# Designing a minibinder against a DUF7674 domain-containing protein

The binder covered a mostly helical surface on the target, a DUF7674 domain-containing protein from Gammaproteobacteria, where aromatic and aliphatic side chains lay among acidic ones. All structures and binding effects described here were predicted by computer, and none was measured in a laboratory.

Target sequence: MNYPEWDESVSDRVLISEFYDQLLKRYPEVREDIEFNEGLLHLDMASLQRVAEKLCKERKLAELESCFLWVNSLFCRSRNELLNAINVSFLECFLYTPYLSKQEFKNAMPPELYQGYEEIMSYIEELGKQSISQ

Starting sequence of the 90-residue binder: DKLERIVEIIRRRARSSGLDDAFEEAVELVEELEKSDNPEEIADKIVDKLEDVISDKHRRKLKKHLKKAISKGDPEEAVEIIYYFVRGYR

Backbone model:
């Protein structure tokens, strides 16, 4: 098939633009971070993750579900740079300080986003078994 | 301890991904921050270790963000910043 140039690169650029168009509308509290981060997508995504992590800590589950629904809409359509940023700087970060149980994340996340989170968690756990063996 | 957990998770990923020794050395330097008499010198050493990993364009930004985290006494953020740059801005 012959669609490789058409879609993947352009699709993520549009989705990254969509991310930035909505970020400050939804979470104006990250404005100073975004200005300081100088357009570094991973750092901006990490700033959003800290908002979501605070919602976990404070157990504001309805707001958290709304955030996850929005991130899932980007996640499902992303393929390259944006997908990497969501995986590395959003999903993986929840493993560092897990304020919610695995079941609570499953309940709060749309199925696609939860699958991404679970795959990351399972992979890191598997790497830990290999490190113990040497 | 949060720092130990973050470092363990990130090290597992770095080793499995074939990241070079420079990344591992940078993370080890972050672990020395709490014991160091000169944390700004450690920040400079971290940037130097990543000289061949991070493009010139992003090296200045790495230094800026790393020094901010270090000035706050936040080694967890320092490790996360290094990780984001290595994963996103080689």
């Amino acid at each position: 098939m012959n669609y490789p140039e058409w879609d993947e690169s352009v699709s993520d650029r549009v989705l990254i633009s969509e991310f930035y168009d909505q970020l400050l509308k939804r979470y104006p509290e990250v404005r100073e971070d975004i200005e300081f981060n100088e357009g570094l997508l991973h750092l901006d995504m990490a700033s959003l993750q800290r908002v979501a992590e605070k919602l976990c800590k404070e157990r504001k589950l309805a707001e958290l579900e709304s955030c996850f629904l929005w991130v899932n809409s980007l996640f499902c359509r992303s393929r390259n740079e944006l997908l990497n940023a969501i995986n590395v700087s959003f999903l993986e970060c929840f493993l560092y300080t897990p304020y919610l149980s695995k079941q609570e994340f499953k309940n709060a996340m749309p199925p696609e986003l939860y699958q991404g989170y679970e795959e990351i968690m399972s992979y890191i756990e598997e790497l830990g078994k290999q490190s113990i063996s040497q | 301890d949060k720092l130990e957990r973050i470092v363990e998770i990130i090290r597992r990923r770095a080793r499995s991904s074939g990241l070079d020794d420079a990344f591992e050395e940078a993370v080890e330097l972050v672990e020395e921050l709490e014991k160091s008499d000169n944390p700004e010198e450690i920040a400079d050493k971290i940037v130097d270790k990543l000289e061949d990993v991070i493009s010139d364009k992003h090296r200045r930004k790495l230094k800026k963000h790393l020094k901010k985290a270090i000035s706050k006494g936040d080694p967890e953020e320092a490790v996360e910043i290094i990780y984001y740059f290595v994963r996103g801005y080689r």

Binder helix 1 lay across target Tyr96, Ile124 and Leu127, while helix 4 met the patch around target Phe36. Helix 5 and the loop after it spanned the surface from target Glu92 to His42. In each round, a script made changes to the running best.

## Round 1: R12L/L19K

Binder Arg12, in helix 1, hydrogen-bonded to the backbone of target Ile124 and rested on Leu127 and Gly128. Binder Leu19, in helix 2, had no lasting contact. With R12L/L19K swapped in, the design ended up a weaker predicted binder and was dropped.

Leu12 kept the packing without the hydrogen bond, and Lys19 stayed off the target. The lost bond need not have been the cause, since a charge at position 19 could have disturbed the binder's own fold.

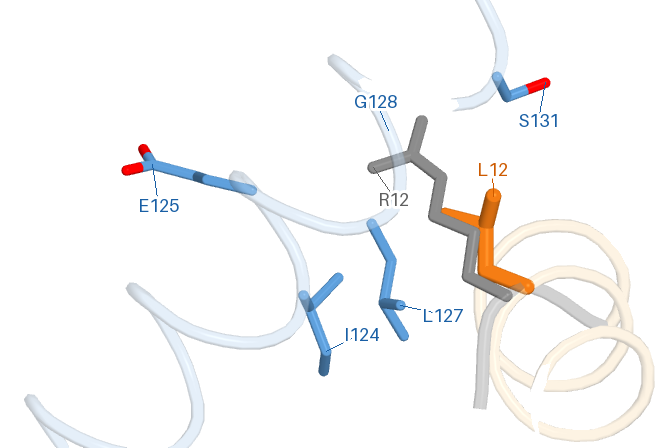
R12L with target Ile124, Leu127 and Gly128, showing the old side chain in gray, the new one in orange and target residues in blue. Each close-up shows one of several predicted models, with close polar atoms joined by dashes; the discussion ignores those that don't recur across predictions.

## Round 2: R15F/Y89E

Binder Arg15, in helix 1, grazed target Ser131. Binder Tyr89, in the terminal loop, lay against target Leu40 and His42 and hydrogen-bonded to the backbone of Leu41 and His42. R15F/Y89E probably left the binder holding the target less tightly, according to the prediction, and was discarded.

Phe15 found no stable partner, and Glu89 only brushed target His42. Losing the tyrosine's ring and hydroxyl was the likeliest cost.

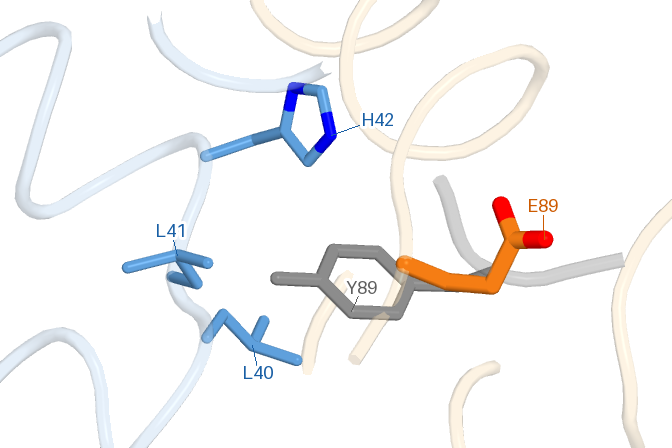
Y89E beside target Leu40, Leu41 and His42.

## Round 3: R5I/H58A/R60Q

Binder Arg5, in helix 1, touched target Tyr96 and hydrogen-bonded to the Leu95 backbone. In binder helix 4, His58 skimmed target Leu40 and Arg60 had no partner. With R5I/H58A/R60Q, predicted affinity fell, so the starting design stayed.

Ile5 retained only the packing, and binder Arg13 and Lys64 stopped packing against target Ile124 and Glu38, respectively. These scattered losses singled out no one change.

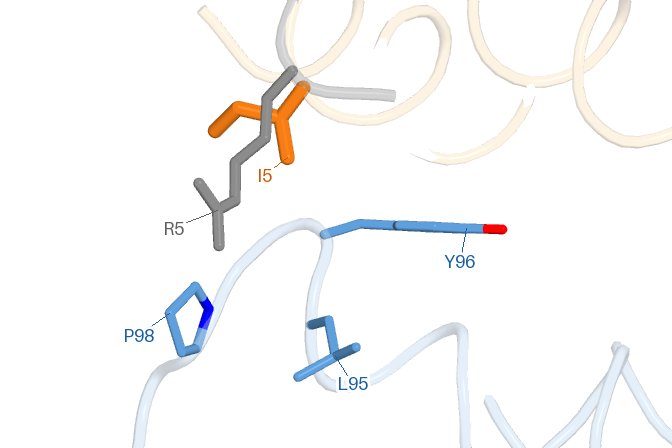
R5I near target Leu95, Tyr96 and Pro98.

## Round 4: I6M/K68R/G88I

Binder Ile6 (helix 1) rested on target Tyr96, Lys68 (helix 4) lay on target Phe36, and Gly88 (helix 5) hardly reached target His42. Swapping in I6M/K68R/G88I gave a stronger predicted binder, which became the running best.

Met6 and Arg68 kept the old packing, and Arg68 added a salt bridge to target Asp33 despite the like charge of target Arg50 nearby. Ile88 settled against target His42, and binder Lys2 reached target Thr97. The new charge pair and the nonpolar surface that glycine lacked may both have helped.

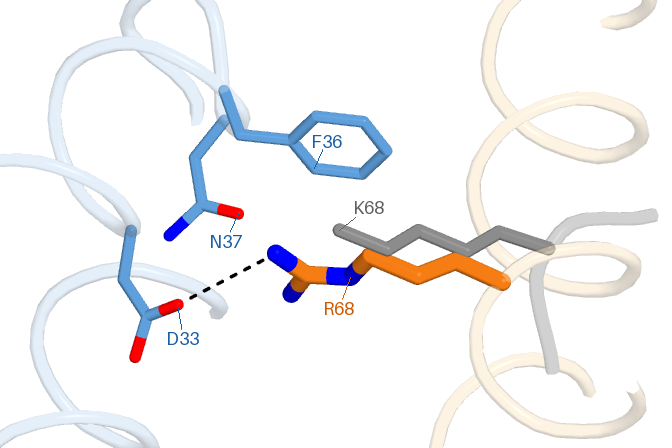
K68R with target Asp33, Phe36 and Asn37.

## Round 5: E77Q/Y84I

In binder helix 5, Glu77 had no lasting contact, while Tyr84 sat against target Leu43, Ala46 and Ser89. As modelled, E77Q/Y84I probably left the binder gripping more tightly, and both changes were carried forward.

Ile84 packed against target His42 and Leu43, and Gln77 just reached target Arg50. A compact branched side chain may have fitted better, or removing a negative charge may have suited this acidic target.

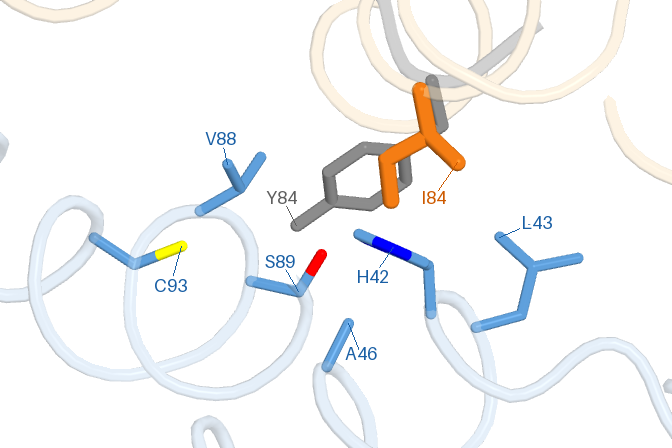
Y84I among target His42, Leu43, Ala46 and Ser89.

## Round 6: R15T/S16I/Y89I

In binder helix 1, Arg15 grazed target Ser131 and Ser16 grazed target Tyr123 and Leu127. Binder Tyr89 still held the target from Leu40 to His42. With R15T/S16I/Y89I, computed affinity dropped, and the changes were set aside.

Thr15 lost touch, while Ile16 packed against target Leu127. Ile89 kept only target Leu40, suggesting that nonpolar bulk could not replace the tyrosine's reach and hydrogen bonds.

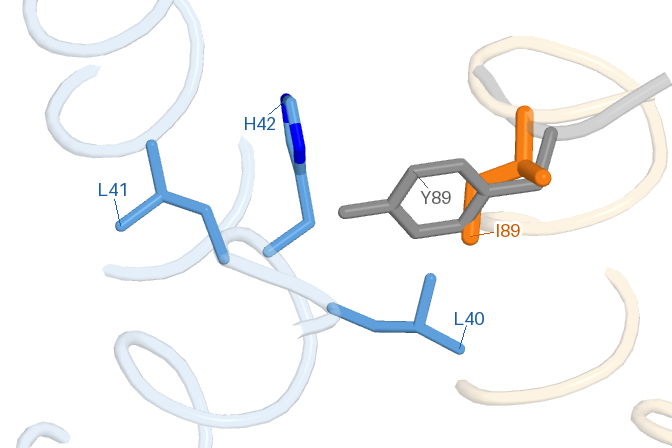
Y89I beside target Leu40, Leu41 and His42.

## Round 7: R5M/I10L

Arg5 and Ile10 of binder helix 1 both lay on target Tyr96, with Arg5 also bonded to the target's Leu95 backbone. With R5M/I10L swapped in, the design was predicted to bind much like the running best, which stayed.

Both new side chains still met target Tyr96. The backbone hydrogen bonds from binder positions 5 and 12 disappeared, so neither seemed essential.

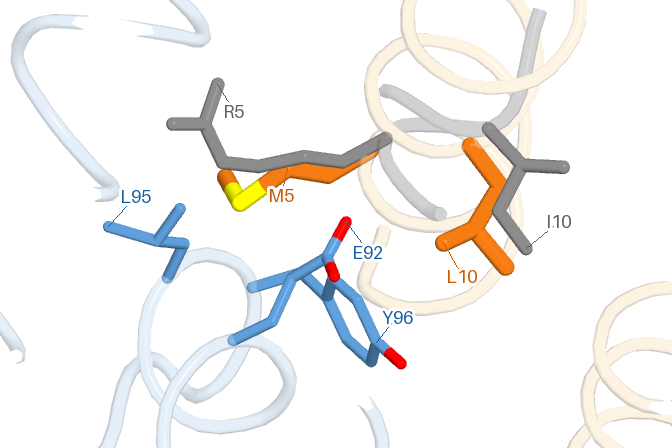
R5M/I10L with target Glu92, Leu95 and Tyr96.

## Round 8: R68D/F85Q/I88V

Binder Arg68 paired with target Asp33 and leaned on Phe36. In helix 5, binder Phe85 and Ile88 met target Leu43 and His42, respectively. R68D/F85Q/I88V was expected to leave the binder bound far less tightly and was rejected.

Asp68 and Val88 kept their packing, but the salt bridge vanished, and Gln85 merely brushed target Leu40. Placing an acid near an acidic patch and removing an aromatic ring were both plausible causes.

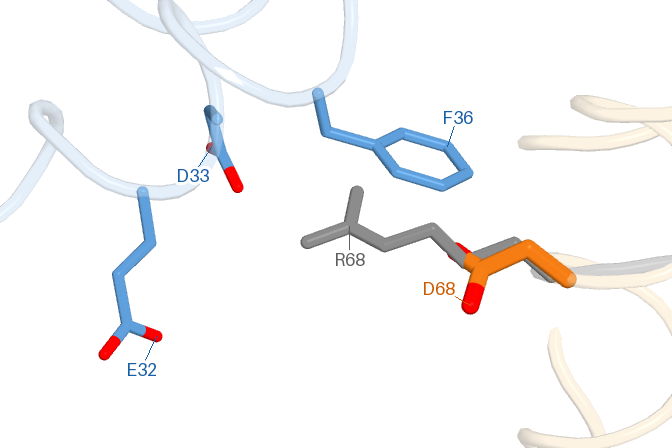
R68D near target Glu32, Asp33 and Phe36.

## Round 9: E8K/I10E/R15K

Along binder helix 1, Glu8 had no regular partner, Ile10 touched target Tyr96, and Arg15 skimmed target Ser131. With E8K/I10E/R15K, modelled affinity fell, and the running best stood.

The lysines altered little at the interface. Glu10 hydrogen-bonded to target Tyr96 but came close to target Glu92, so repulsion probably outweighed the new bond.

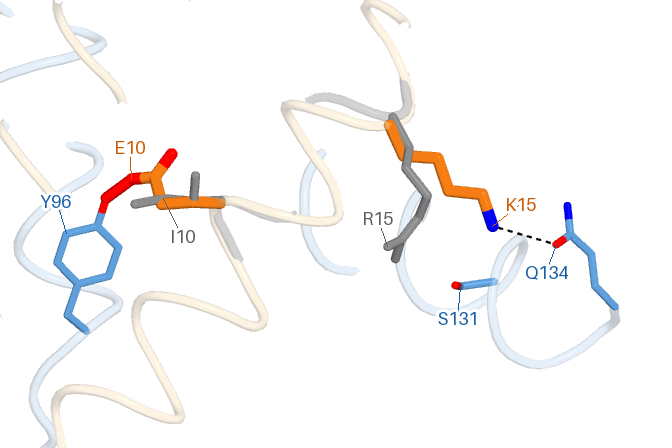
I10E/R15K with target Tyr96, Ser131 and Gln134.

## Round 10: F85M/R87H

In binder helix 5, Phe85 rested on target Leu43 and Arg87 formed a salt bridge with target Glu92. Swapping in F85M/R87H produced a far weaker predicted binder, which was not kept.

Met85 only grazed target Leu40, and His87 had no lasting contact. Histidine, shorter and mostly neutral, was probably a poor partner for the glutamate, although the missing phenyl ring may also have mattered.

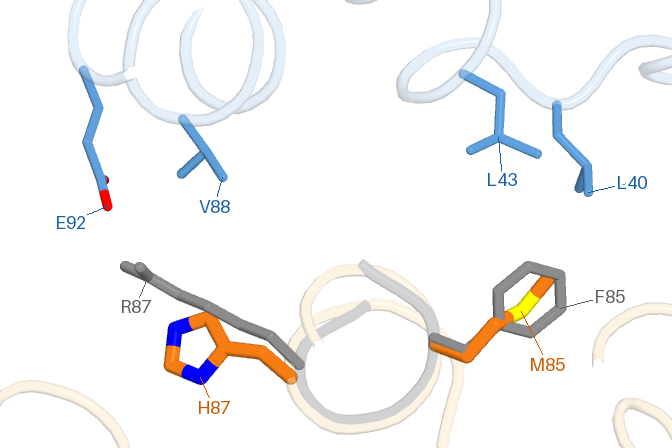
F85M/R87H with target Leu40, Leu43, Val88 and Glu92.

## Round 11: S16K/Y83K

Binder Ser16 lightly touched target Tyr123 and Leu127, and binder Tyr83, in helix 5, hydrogen-bonded to target Glu92. By prediction, S16K/Y83K probably left the binder holding on more tightly, and this became the running best.

Lys83 formed a salt bridge with target Glu92, packed against Val88, and hydrogen-bonded to Tyr96 and the Val88 backbone. Binder Lys16 lay along target Leu127 and hydrogen-bonded to Gln130. Either lysine could have helped by combining a nonpolar stem with a charged tip.

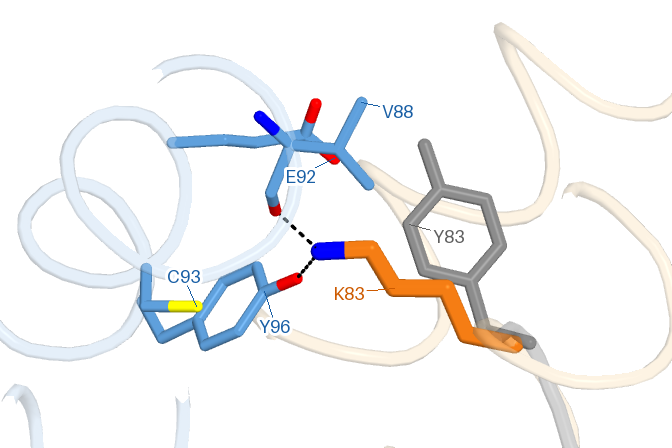
Y83K among target Val88, Glu92, Cys93 and Tyr96.

## Round 12: R12L/R13K

Binder Arg12 bonded to the target's Ile124 backbone and covered Leu127 and Gly128. Its neighbor Arg13 paired with target Glu92 and lay on Tyr123 and Ile124. With R12L/R13K, predicted affinity stayed about where it was, and neither change was adopted.

Lys13 reproduced the arginine's contacts, while Leu12 kept only the packing. Either long cation apparently served at position 13, and the bond from position 12 again looked dispensable.

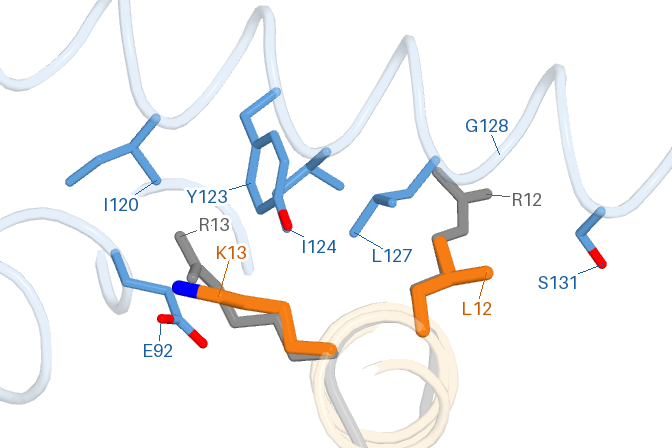
R12L/R13K with target Glu92, Tyr123, Ile124 and Leu127.

## Round 13: I10Q/R12L/K57E

Binder Ile10 touched target Tyr96, Arg12 met target Ile124, Leu127 and Gly128, and Lys57 in helix 4 had no stable contact. With I10Q/R12L/K57E swapped in, computed binding roughly matched the running best, which was retained.

Leu12 packed as before, and Glu57 stayed clear. Gln10 hydrogen-bonded to target Glu92 and Tyr96. Tolerance of this neutral amide suggested that the trouble with Glu10 had been its charge.

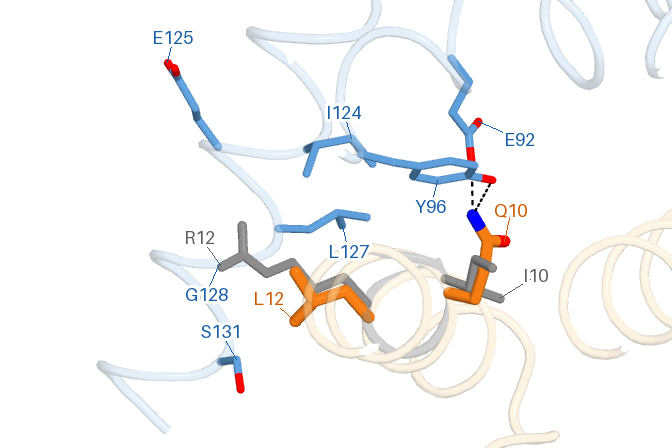
I10Q/R12L with target Glu92, Tyr96, Ile124 and Leu127.

## Round 14: R13K/H65Q

Binder Arg13 bridged to target Glu92. Binder His65, in helix 4, sat against target Phe36 and Leu43 and hydrogen-bonded to Asn37. In the model, R13K/H65Q probably left the binder bound about as tightly, and it was not taken up.

Lys13 kept the salt bridge. Gln65 preserved the histidine's contacts and added a bond to the target's Phe36 backbone, perhaps offset by packing lost elsewhere.

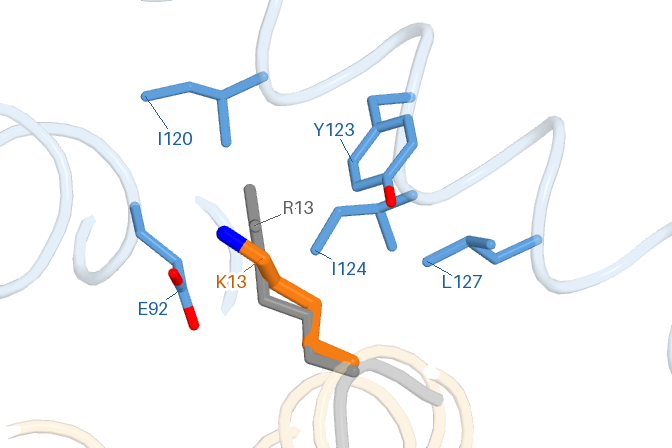
R13K beside target Glu92, Tyr123 and Ile124.

## Round 15: R12L/D52G/H65Q

Binder Arg12 met target Ile124, Leu127 and Gly128, His65 met target Phe36, Asn37 and Leu43, and Asp52 in helix 3 lay outside the interface. With R12L/D52G/H65Q, expected affinity held roughly level, leaving the running best in place.

Leu12 and Gln65 behaved as before, and Gly52 gained no partner. Another neutral result involving R12L pointed toward L19K as the liability in round 1, though the surrounding sequence had since changed.

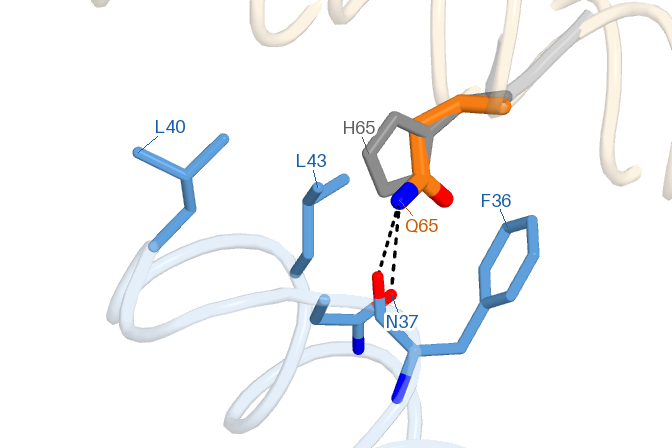
H65Q among target Phe36, Asn37, Leu40 and Leu43.

## Round 16: I84L/Y89V

Binder Ile84 lay on target His42 and Leu43, and Tyr89 packed and hydrogen-bonded along target Leu40 to His42. Swapping in I84L/Y89V yielded a weaker predicted binder, which was dropped.

Leu84 kept only target His42, Val89 lost steady contact, and binder His65 lost its bond to target Asn37. The result fitted the earlier Tyr89 replacements, though leucine's different branching may have contributed.

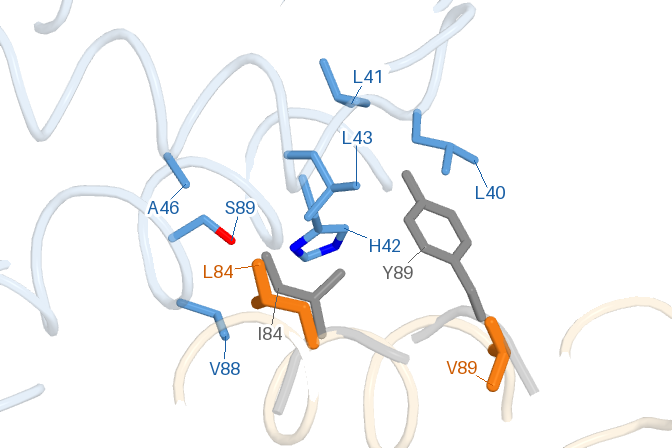
I84L/Y89V with target Leu40, Leu41, His42 and Leu43.

## Round 17: R15K/D44Q/E80N

Binder Arg15 skimmed target Ser131, Asp44 (helix 3) had no partner, and Glu80 (helix 5) brushed target Ala46, Ser89, Cys93 and Tyr96. R15K/D44Q/E80N was predicted to leave binding about as tight, so the running best remained.

Lys15 hydrogen-bonded to target Gln134, Gln44 stayed away, and Asn80 made only glancing contacts. These positions appeared to contribute little.

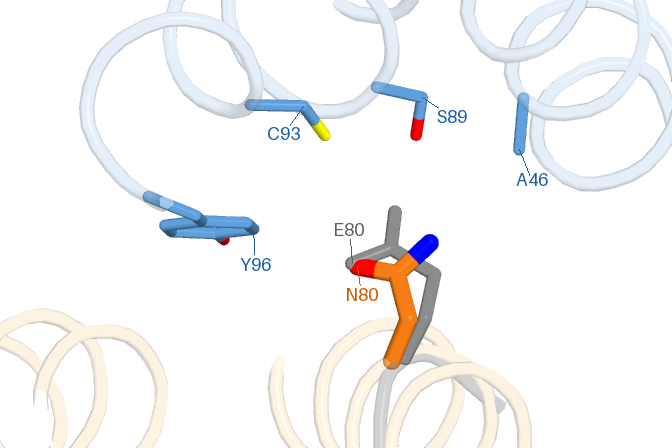
E80N near target Ala46, Ser89, Cys93 and Tyr96.

## Round 18: K2F/M6Q/K64R

In binder helix 1, Lys2 paired with target Glu53 and touched Tyr96 and Thr97, while Met6 also lay on target Tyr96. Binder Lys64, in helix 4, engaged target Phe36 and bridged to Glu38. With K2F/M6Q/K64R, predicted affinity fell sharply, and the changes were discarded.

Arg64 preserved the lysine's contacts, but Phe2 and Gln6 came away from the target, and binder Ile10 and Lys83 lost target Tyr96. The damage probably came from losing the Lys2 salt bridge and the packing around that tyrosine.

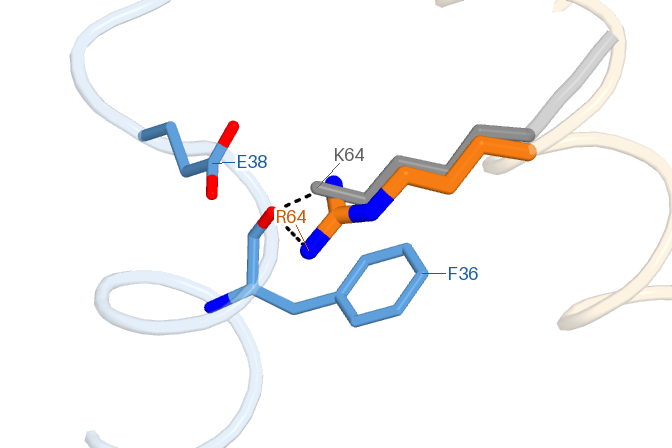
K64R beside target Phe36 and Glu38.

## The design with I6M/S16K/K68R/E77Q/Y83K/Y84I/G88I

The overall best came from round 11 and included the changes from rounds 4 and 5. It was predicted to bind far better than the start, with a confidently modelled interface.

Final sequence: DKLERMVEIIRRRARKSGLDDAFEEAVELVEELEKSDNPEEIADKIVDKLEDVISDKHRRKLKKHLKRAISKGDPEQAVEIIKIFVRIYR

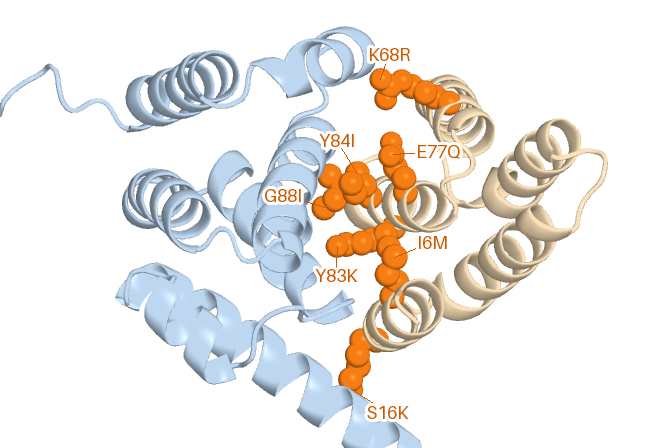
The final complex, with the target pale blue, the binder pale orange and side chains that differ from the start as orange spheres.

## What this target wanted from a binder

Because changes came in groups, preferences at single positions were inferred. The predictions favored long, positive binder side chains facing the target's acids: Lys2 at Glu53, Lys64 at Glu38, Arg68 at Asp33, and Arg13, Lys83 and Arg87 around Glu92. Lysine also served at position 13.

They also favored nonpolar packing, with binder Met6 and Ile9 on target Tyr96, binder Ile84 and Ile88 on target His42, and the stem of binder Lys16 on target Leu127. Binder position 89 did best as tyrosine, which could both pack and bond to the target backbone. Binder positions 5, 10, 12 and 65 tolerated some substitutions.

The predictions argued against acids at binder positions 10 and 68, against giving up the charge at 2 or 87, and against a polar residue at 6. Every design that replaced binder Phe85 or Tyr89 was predicted to bind more weakly, so keeping both rings was the safer choice.